Student: The target is the ribosomal silencing factor RsfS from Synergistales, with this sequence: MRTSKSADFSKIVDILSDRHGGKIAVISLAGQSTIADHFVLVTAKSDIHMRTLKDYVTDYLEEQEISYSVEGENSRLWILIDAKDVVVNIFSRKGREFYRLESIWADAPIEYFGGEESEEGADI

The starting nanobody, numbered sequentially along its chain, is: QVQLQESGGGLVQAGGSLRLSCVASGRTSGLPLMVWFRQAPGKERKFVAAIASGSAFYAESVKGRFTISRDNAKNTVHLQMNSLKPEDTAVYYCHSLSMEEPESYWGKGTQVTVSS

The predicted pose of the binder on its target:
């Protein structure tokens, strides 16, 4: 019986991409484990889309029996899913532009997935 | 509406240790990510370590020597710095991001000086 497993960040990226998450970025950081930890960033098109992306990610984690916590579940700017070796950050467009989490780790490797197509129809 | 206060800096010989603390006060709910940065003289601020709920992340240059930890009951984040090197000399800043409002917060910084 598996009681604890590491999240596969590439599978999470696939999930987010399949559900039309925009500006997907993965920041590779030195974590506490023997493998690199990853911050996954994604931009959602709406409040509903933020929650949809969150639900698909947490469903995956539950199916894999991976422990996680969620911060900002009702936020309209930023939802954070902490799954040990992977932290998933789901932003609104406004949240992505304000927080600019990429700049926190300017020296860390960042890989981008997909295009910037989610930026259409900017909110005020 | 959140104030961050660092403490624990000082002068230490190379190979020594220091423990930094950052206490958050005010409206501290919704601070899921706490970050330590440092700024050496004449250089840009650089990431040192971050902690989410319980997951910790480090710059490559400090991995294995520094440990970040969090005490949510006291709204405090610590940075245990071991095996210090002169290159670790910098002002260390605590940084936090509010997910409930589009706000970010910086402490005033605490000086760490490592002599050879």
């Amino acid at each position: 019986m598996r009681t604890s497993k590491s999240a596969d960040f590439s599978k999470i990226v696939d999930i987010l991409s399949d559900r039309h998450g925009g500006k997907i970025a993965v920041i590779s950081l030195a974590g506490q484990s023997t493998i690199a930890d990853h911050f996954v960033l994604v931009t959602a098109k709406s409040d509903i889309h933020m929650r949809t992306l969150k639900d698909y990610v947490t469903d995956y984690l539950e199916e894999q029996e991976i422990s996680y916590s969620v911060e900002g579940e009702n936020s309209r700017l930023w939802i954070l899913i902490d799954a040990k070796d992977v932290v998933v950050n789901i932003f609104s467009r406004k949240g992505r532009e304000f927080y600019r989490l990429e700049s926190i780790w300017a020296d860390a490797p960042i890989e981008y997935f997909g295009g910037e197509e989610s930026e259409e129809g900017a909110d005020i | 509406q959140v104030q961050l206060q660092e403490s624990g800096g000082g002068l230490v010989q190379a190979g020594g240790s220091l423990r930094l603390s950052c206490v958050a006060s005010g409206r501290t709910s919704g601070l899921p990510l706490m970050v330590w940065f440092r700024q050496a003289p004449g250089k840009e601020r650089k990431f040192v370590a971050a902690i989410a709920s319980g997951s910790a992340f480090y710059a490559e240059s400090v991995k294995g020597r520094f440990t970040i930890s969090r005490d949510n009951a006291k709204n405090t984040v610590h940075l245990q710095m071991n095996s210090l090197k002169p290159e670790d000399t910098a002002v260390y800043y605590c940084h936090s991001l509010s997910m409930e409002e589009p706000e970010s917060y910086w402490g005033k910084g605490t000086q760490v000086t490592v002599s050879s």

Tutor: Every structure and binding effect we discuss is predicted by computation, not measured.

Student: The first design is L97->I in CDR3, where the leucine rests against target W78 and Y99. What happens?

Tutor: It is expected to hurt, so the parent sequence stays. Isoleucine reaches both aromatics, but the binder's Y58 loses a backbone hydrogen bond to target A30. Branching next to the backbone may shift how the nanobody sits.

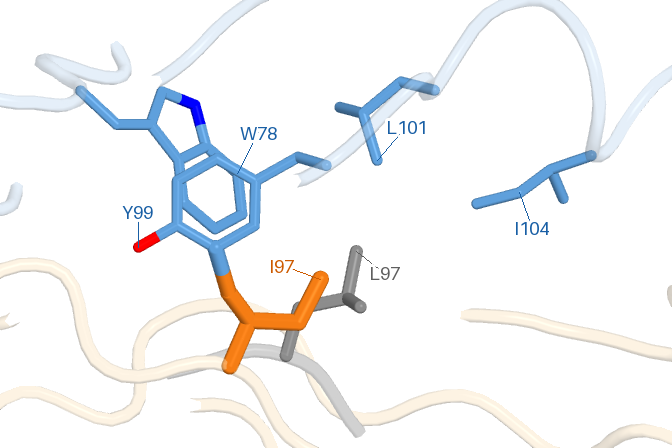
L97->I near target W78 and Y99, with the old side chain gray, the new one orange and target residues blue. The close-ups each come from a single predicted structure, whose polar contacts are dashed; some don't hold up in repeat predictions, and the text doesn't count them.

Student: What about L97->G + M99->P? Binder M99 touches target E71, G72, W78 and L80, and its backbone bonds to S75.

Tutor: The predicted effect is strongly negative. No reliable bound arrangement emerges, so contacts cannot explain it. Glycine removes a side chain and proline a backbone hydrogen-bond donor, and either could unsettle CDR3.

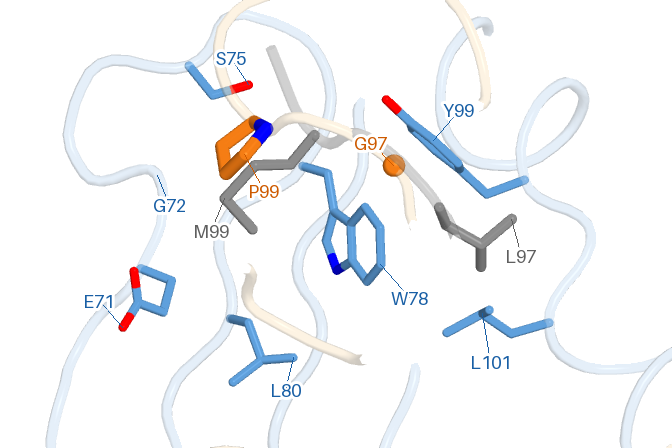
L97->G + M99->P beside target E71, G72, S75, W78 and Y99.

Student: And S104->T? This CDR3 serine only grazes F98, on a target helix.

Tutor: It is predicted to improve binding and becomes the parent sequence. Threonine settles against F98, probably through its extra methyl group, and binder A50 gains contact with target W105.

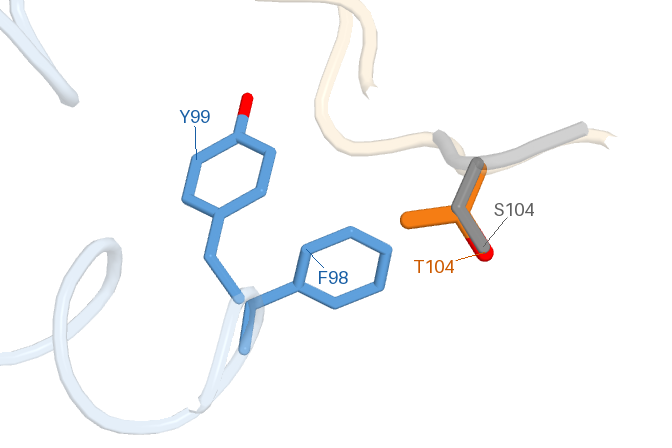
S104->T near target F98 and Y99.

Student: In CDR1, L33 lies against target F39, W78 and L101. How does L33->W fare?

Tutor: It is a much poorer predicted binder. Tryptophan touches F39, W78, L80 and W105, but binder P32 loses target W78, A50 loses W105, and S53 loses its backbone bond to D82. The large ring seems to displace its neighbors.

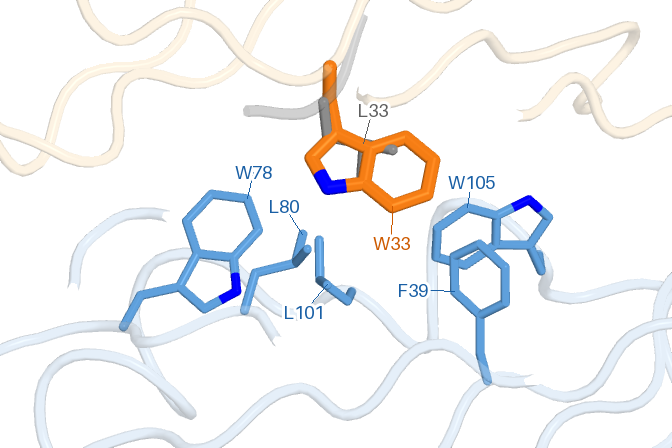
L33->W among target F39, W78, L80, L101 and W105.

Student: Next is P102->Y + T104->N in CDR3. The proline touches target L77 and F98, and the threonine F98.

Tutor: The pair is expected to hurt considerably. Both replacements keep those partners, though binder A50 loses target W105. Losing proline's rigidity or threonine's methyl might matter, but the contacts don't single out either.

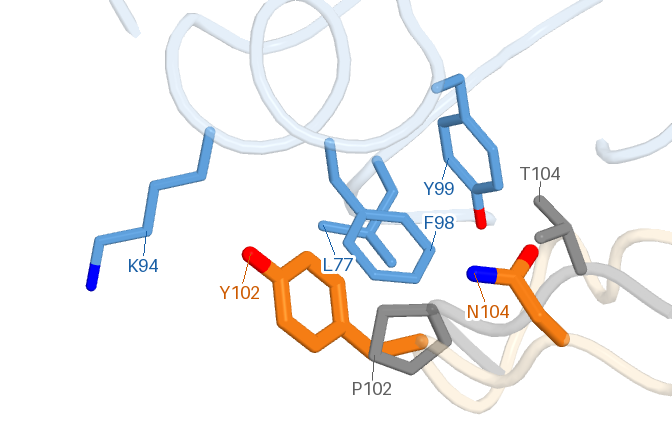
P102->Y + T104->N near target L77 and F98.

Student: What if the threonine against target F98 changes alone, as T104->D?

Tutor: That is predicted to impair binding greatly. Aspartate scarcely reaches F98, and binder A50 again loses target W105. A carboxylate is probably a poor neighbor for this nonpolar ring.

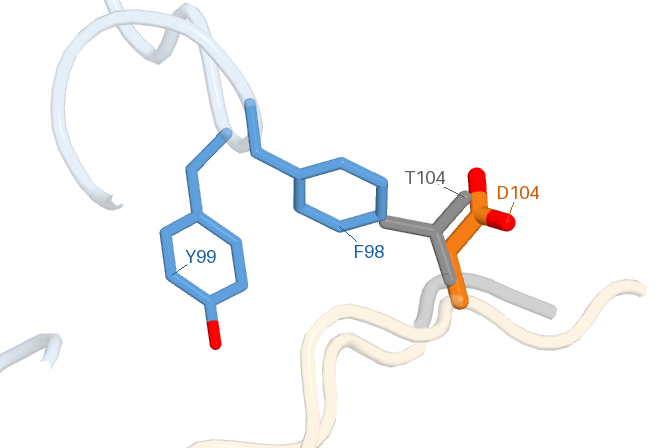
T104->D beside target F98 and Y99.

Student: Consider G54->S + E100->Y. In CDR2, the backbone of G54 bonds to target D82, while E100 in CDR3 has no lasting contact.

Tutor: This is a better predicted binder, and both mutations join the parent sequence. Serine keeps the backbone bond, and tyrosine lies against G72 and S75 in a target loop. Binder P32 also gains target L80, and L33 gains W105. Covering the loop is a plausible benefit, though either mutation could be responsible.

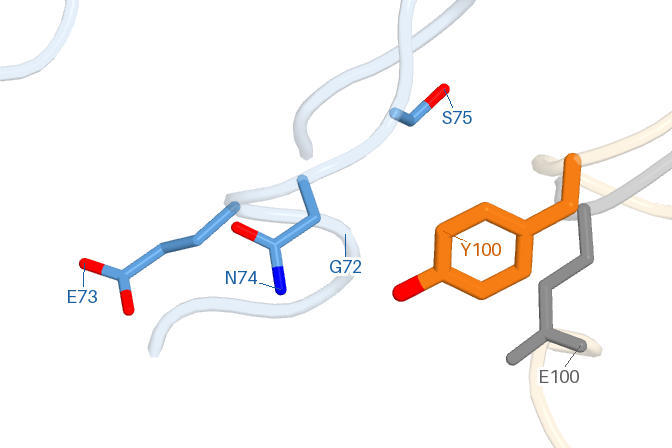
E100->Y beside the target loop from G72 to S75.

Student: P32 in CDR1 now touches target E71, W78 and L80. What does P32->H do?

Tutor: Its predicted effect is strongly negative. Histidine keeps E71 and L80 but loses W78, and neighboring L33 loses target F39 and W105. The compact, rigid proline likely holds CDR1 against these strands.

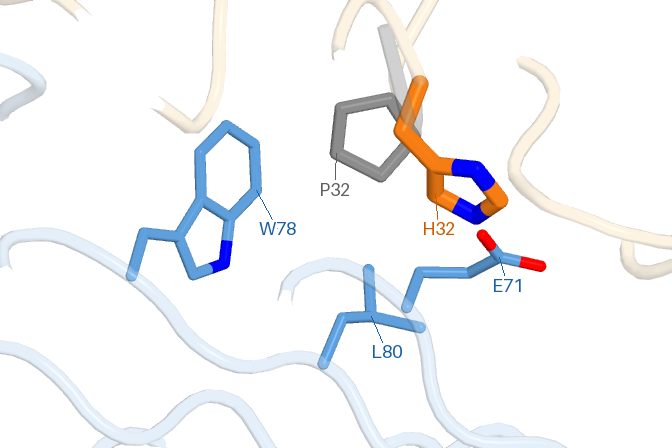
P32->H near target E71, W78 and L80.

Student: And L97->P + P102->E? In this parent, L97 touches target W78, Y99 and I104, and P102 touches L77 and F98.

Tutor: Together they are expected to hurt. The new proline misses I104, while glutamate keeps F98 and trades L77 for a salt bridge to target K94. That charge pair may not repay the lost nonpolar contact or altered backbone.

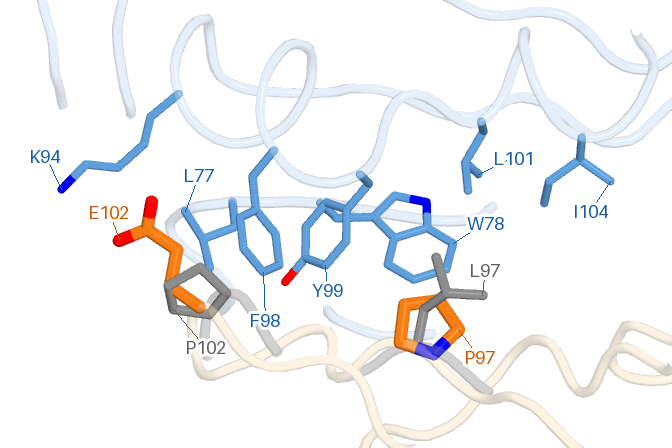
L97->P + P102->E near target L77, W78, K94, F98 and Y99.

Student: How about A50->P + Y100->A? A50 in CDR2 meets target W105, and Y100 covers G72 and S75.

Tutor: The design is a far poorer predicted binder. Proline still meets W105, but alanine makes no steady contact. Hydrogen bonds from binder S53 to target S69 and from binder E101 to target Y99 disappear. Uncovering the loop, straining CDR2 with proline, or both could explain it.

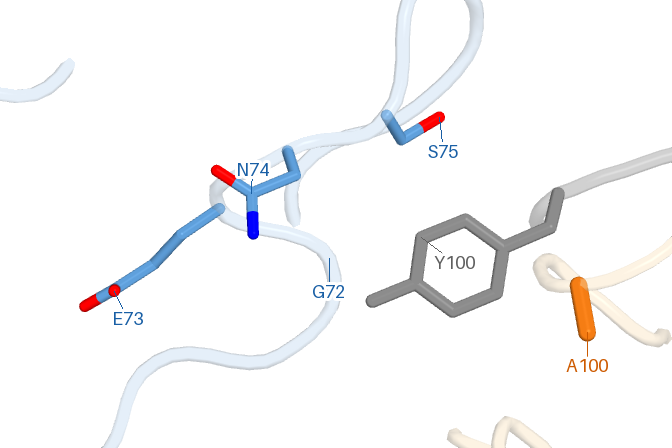
Y100->A beside target G72 through S75.

Student: In CDR2, S53 hydrogen-bonds to target S69, E71 and D82, and S55 to D82 and the K84 backbone. What comes of S53->Y + S55->Q?

Tutor: They are predicted to impair binding. Tyrosine merely leans on E71, while glutamine keeps the K84 bond and touches V87 but loses D82. Short hydroxyl side chains apparently suit this acidic patch better.

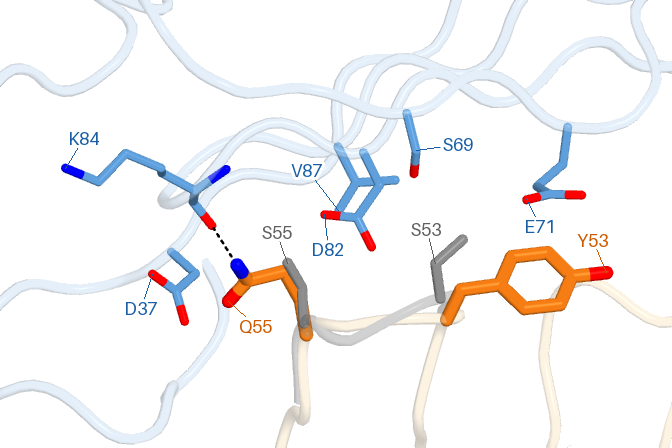
S53->Y + S55->Q around target S69, E71, D82, K84 and V87.

Student: Take F57->V + E103->P. F57 in CDR2 contacts target L29, D37, F39 and V87, while E103 in CDR3 just brushes F98 and Y99.

Tutor: The predicted effect is negative and large. Proline sits closer against F98 and Y99, and valine reaches W105 but gives up D37 and V87. Valine may underfill the ring's space, although proline could also distort CDR3.

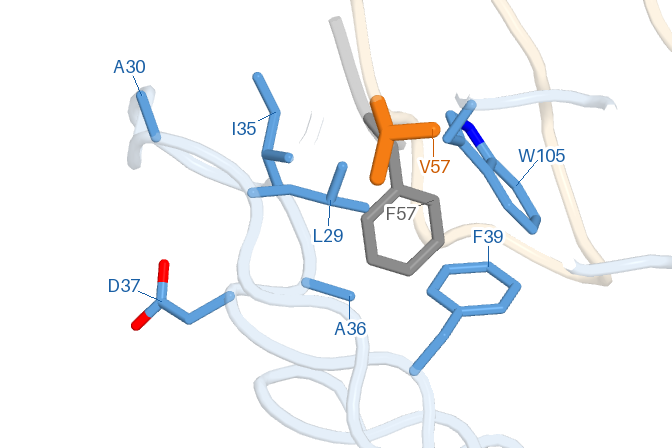
F57->V among target L29, D37, F39 and W105.

Student: What about Y58->F + S98->N? Y58 in CDR2 lies along target G31 and Q32, hydrogen-bonding to Q32 and, backbone to backbone, to A30. The backbone of S98 in CDR3 bonds to target Y99.

Tutor: This is expected to help and becomes the parent sequence. Both backbone bonds survive. Phenylalanine loses the Q32 hydrogen bond but adds close contact with A30, and binder A56 regains target Q32. A snugger fit on this loop may be the reason, though asparagine could contribute.

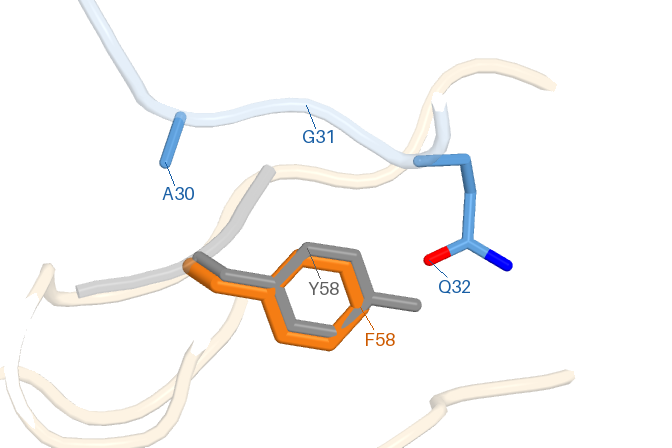
Y58->F along target A30, G31 and Q32.

Student: And S55->G + A56->K, where the serine bonds to target D82 and K84 and the alanine touches Q32?

Tutor: That gives a poorer predicted binder. Lysine still touches Q32, but glycine keeps only a backbone bond to D82, and binder S53 loses target S69. Binder S54 gains a bond to D82, which apparently does not compensate.

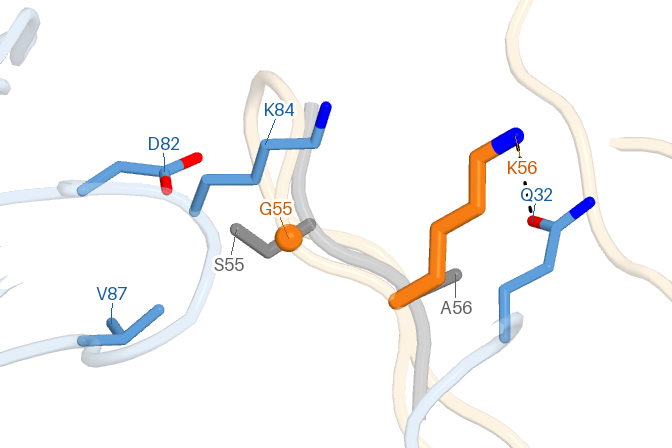
S55->G + A56->K near target Q32, D82 and K84.

Student: Binder N98 and E101 both bond to target Y99 through their backbones. How does N98->Y + E101->M fare?

Tutor: It is predicted to impair binding severely. The complex has no dependable placement, so the cause is unclear. Side chains may shape CDR3 even where the backbone makes the contact.

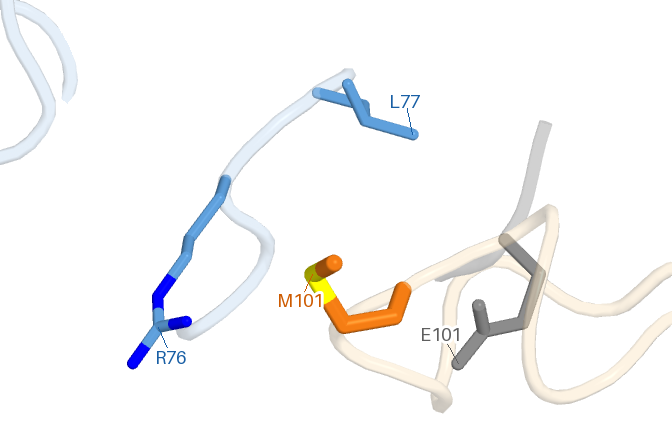
E101->M near target R76 and L77.

Student: Next is L97->I + M99->F. L97 touches target W78 and Y99, while M99 touches E71, G72 and W78 and bonds to S75.

Tutor: The pair is expected to hurt badly. Those contacts persist and phenylalanine adds L80, but binder P32 loses target W78 and L80, and L33 loses F39. The ring may crowd CDR1, though isoleucine was already unfavorable alone.

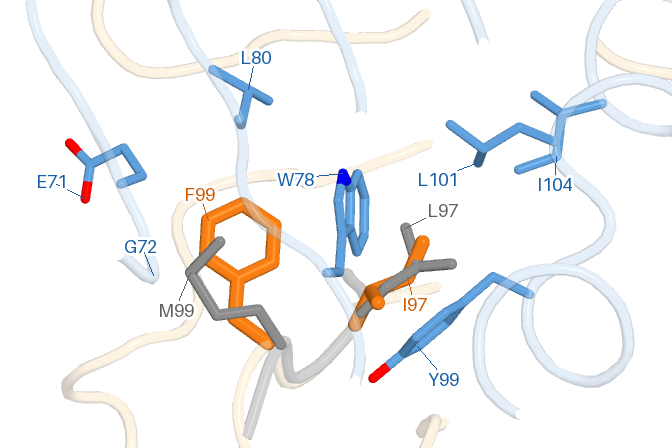
L97->I + M99->F near target E71, W78, L80 and Y99.

Student: What about L97->N, at that same spot against target W78 and Y99?

Tutor: The predicted effect is about neutral, so the parent sequence stays. Asparagine keeps both partners, while binder T104 loses target F98. Like leucine, and unlike isoleucine, it branches away from the backbone, suggesting that shape matters more here than hydrophobicity.

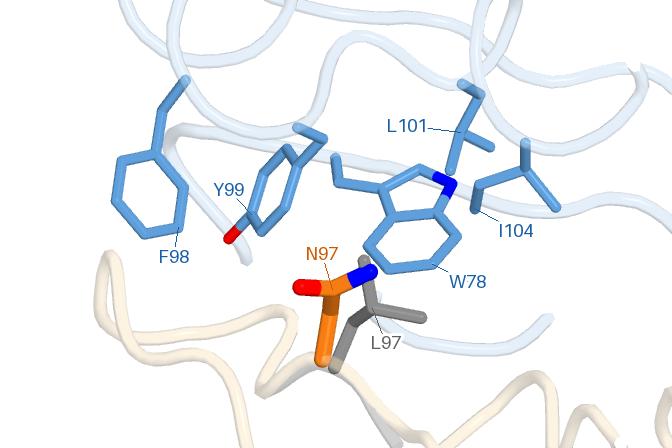
L97->N beside target W78 and Y99.

Student: And M99->F alone, replacing the methionine against target E71, G72 and W78?

Tutor: It is a much poorer predicted binder, even with L97 intact. Phenylalanine again reaches target L80 as binder P32 loses it. Flexible methionine probably shares this space with CDR1 better than a rigid ring can.

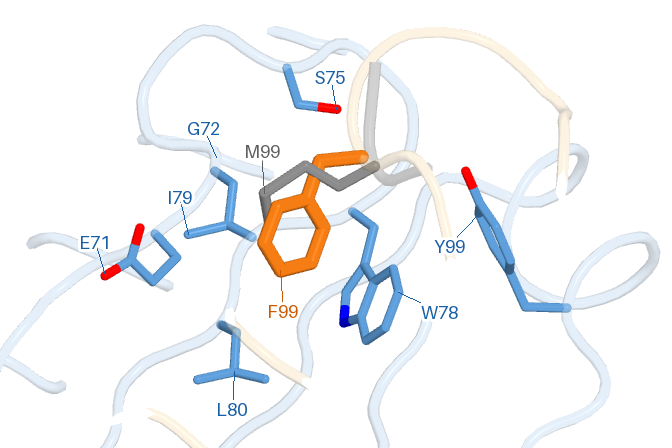
M99->F among target E71, G72, S75, W78 and L80.

Student: Which design is best overall?

Tutor: The one carrying G54->S + Y58->F + S98->N + E100->Y + S104->T. It is a far better predicted binder than the start, with a confidently modelled interface.

Its sequence is: QVQLQESGGGLVQAGGSLRLSCVASGRTSGLPLMVWFRQAPGKERKFVAAIASSSAFFAESVKGRFTISRDNAKNTVHLQMNSLKPEDTAVYYCHSLNMYEPETYWGKGTQVTVSS

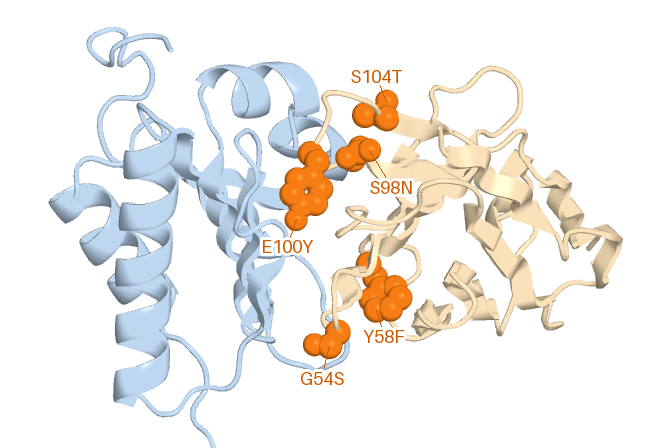
The whole final complex, with the target pale blue, the binder pale orange and side chains that differ from the start as orange spheres.

Student: So what does this target want from a binder?

Tutor: The predictions favor close-fitting nonpolar side chains on the target strands carrying F39, W78 and L80: the binder's compact P32, medium-sized L33, flexible M99 and aromatic F57. Position 97 takes leucine or the similarly shaped asparagine. On the helical side, binder P102 and T104 meet target F98, while framework F37 and F47 cover target I104, and F47 and A50 meet W105.

They also favor serines at binder positions 53 to 55, hydrogen-bonding around target D82, and aromatics at 58 and 100 against the target's A30 and G72 loops. Backbone bonds from binder N98 and E101 hold target Y99. Much of this evidence comes from paired mutations, so individual credit is uncertain.

They disfavor bulky rings at binder positions 32, 33 and 99, isoleucine at 97 and aspartate at 104. New prolines and replacements for S53 or S55 also appear only in poorer predicted binders. An added contact seems of little use when it pushes a neighbor off the target.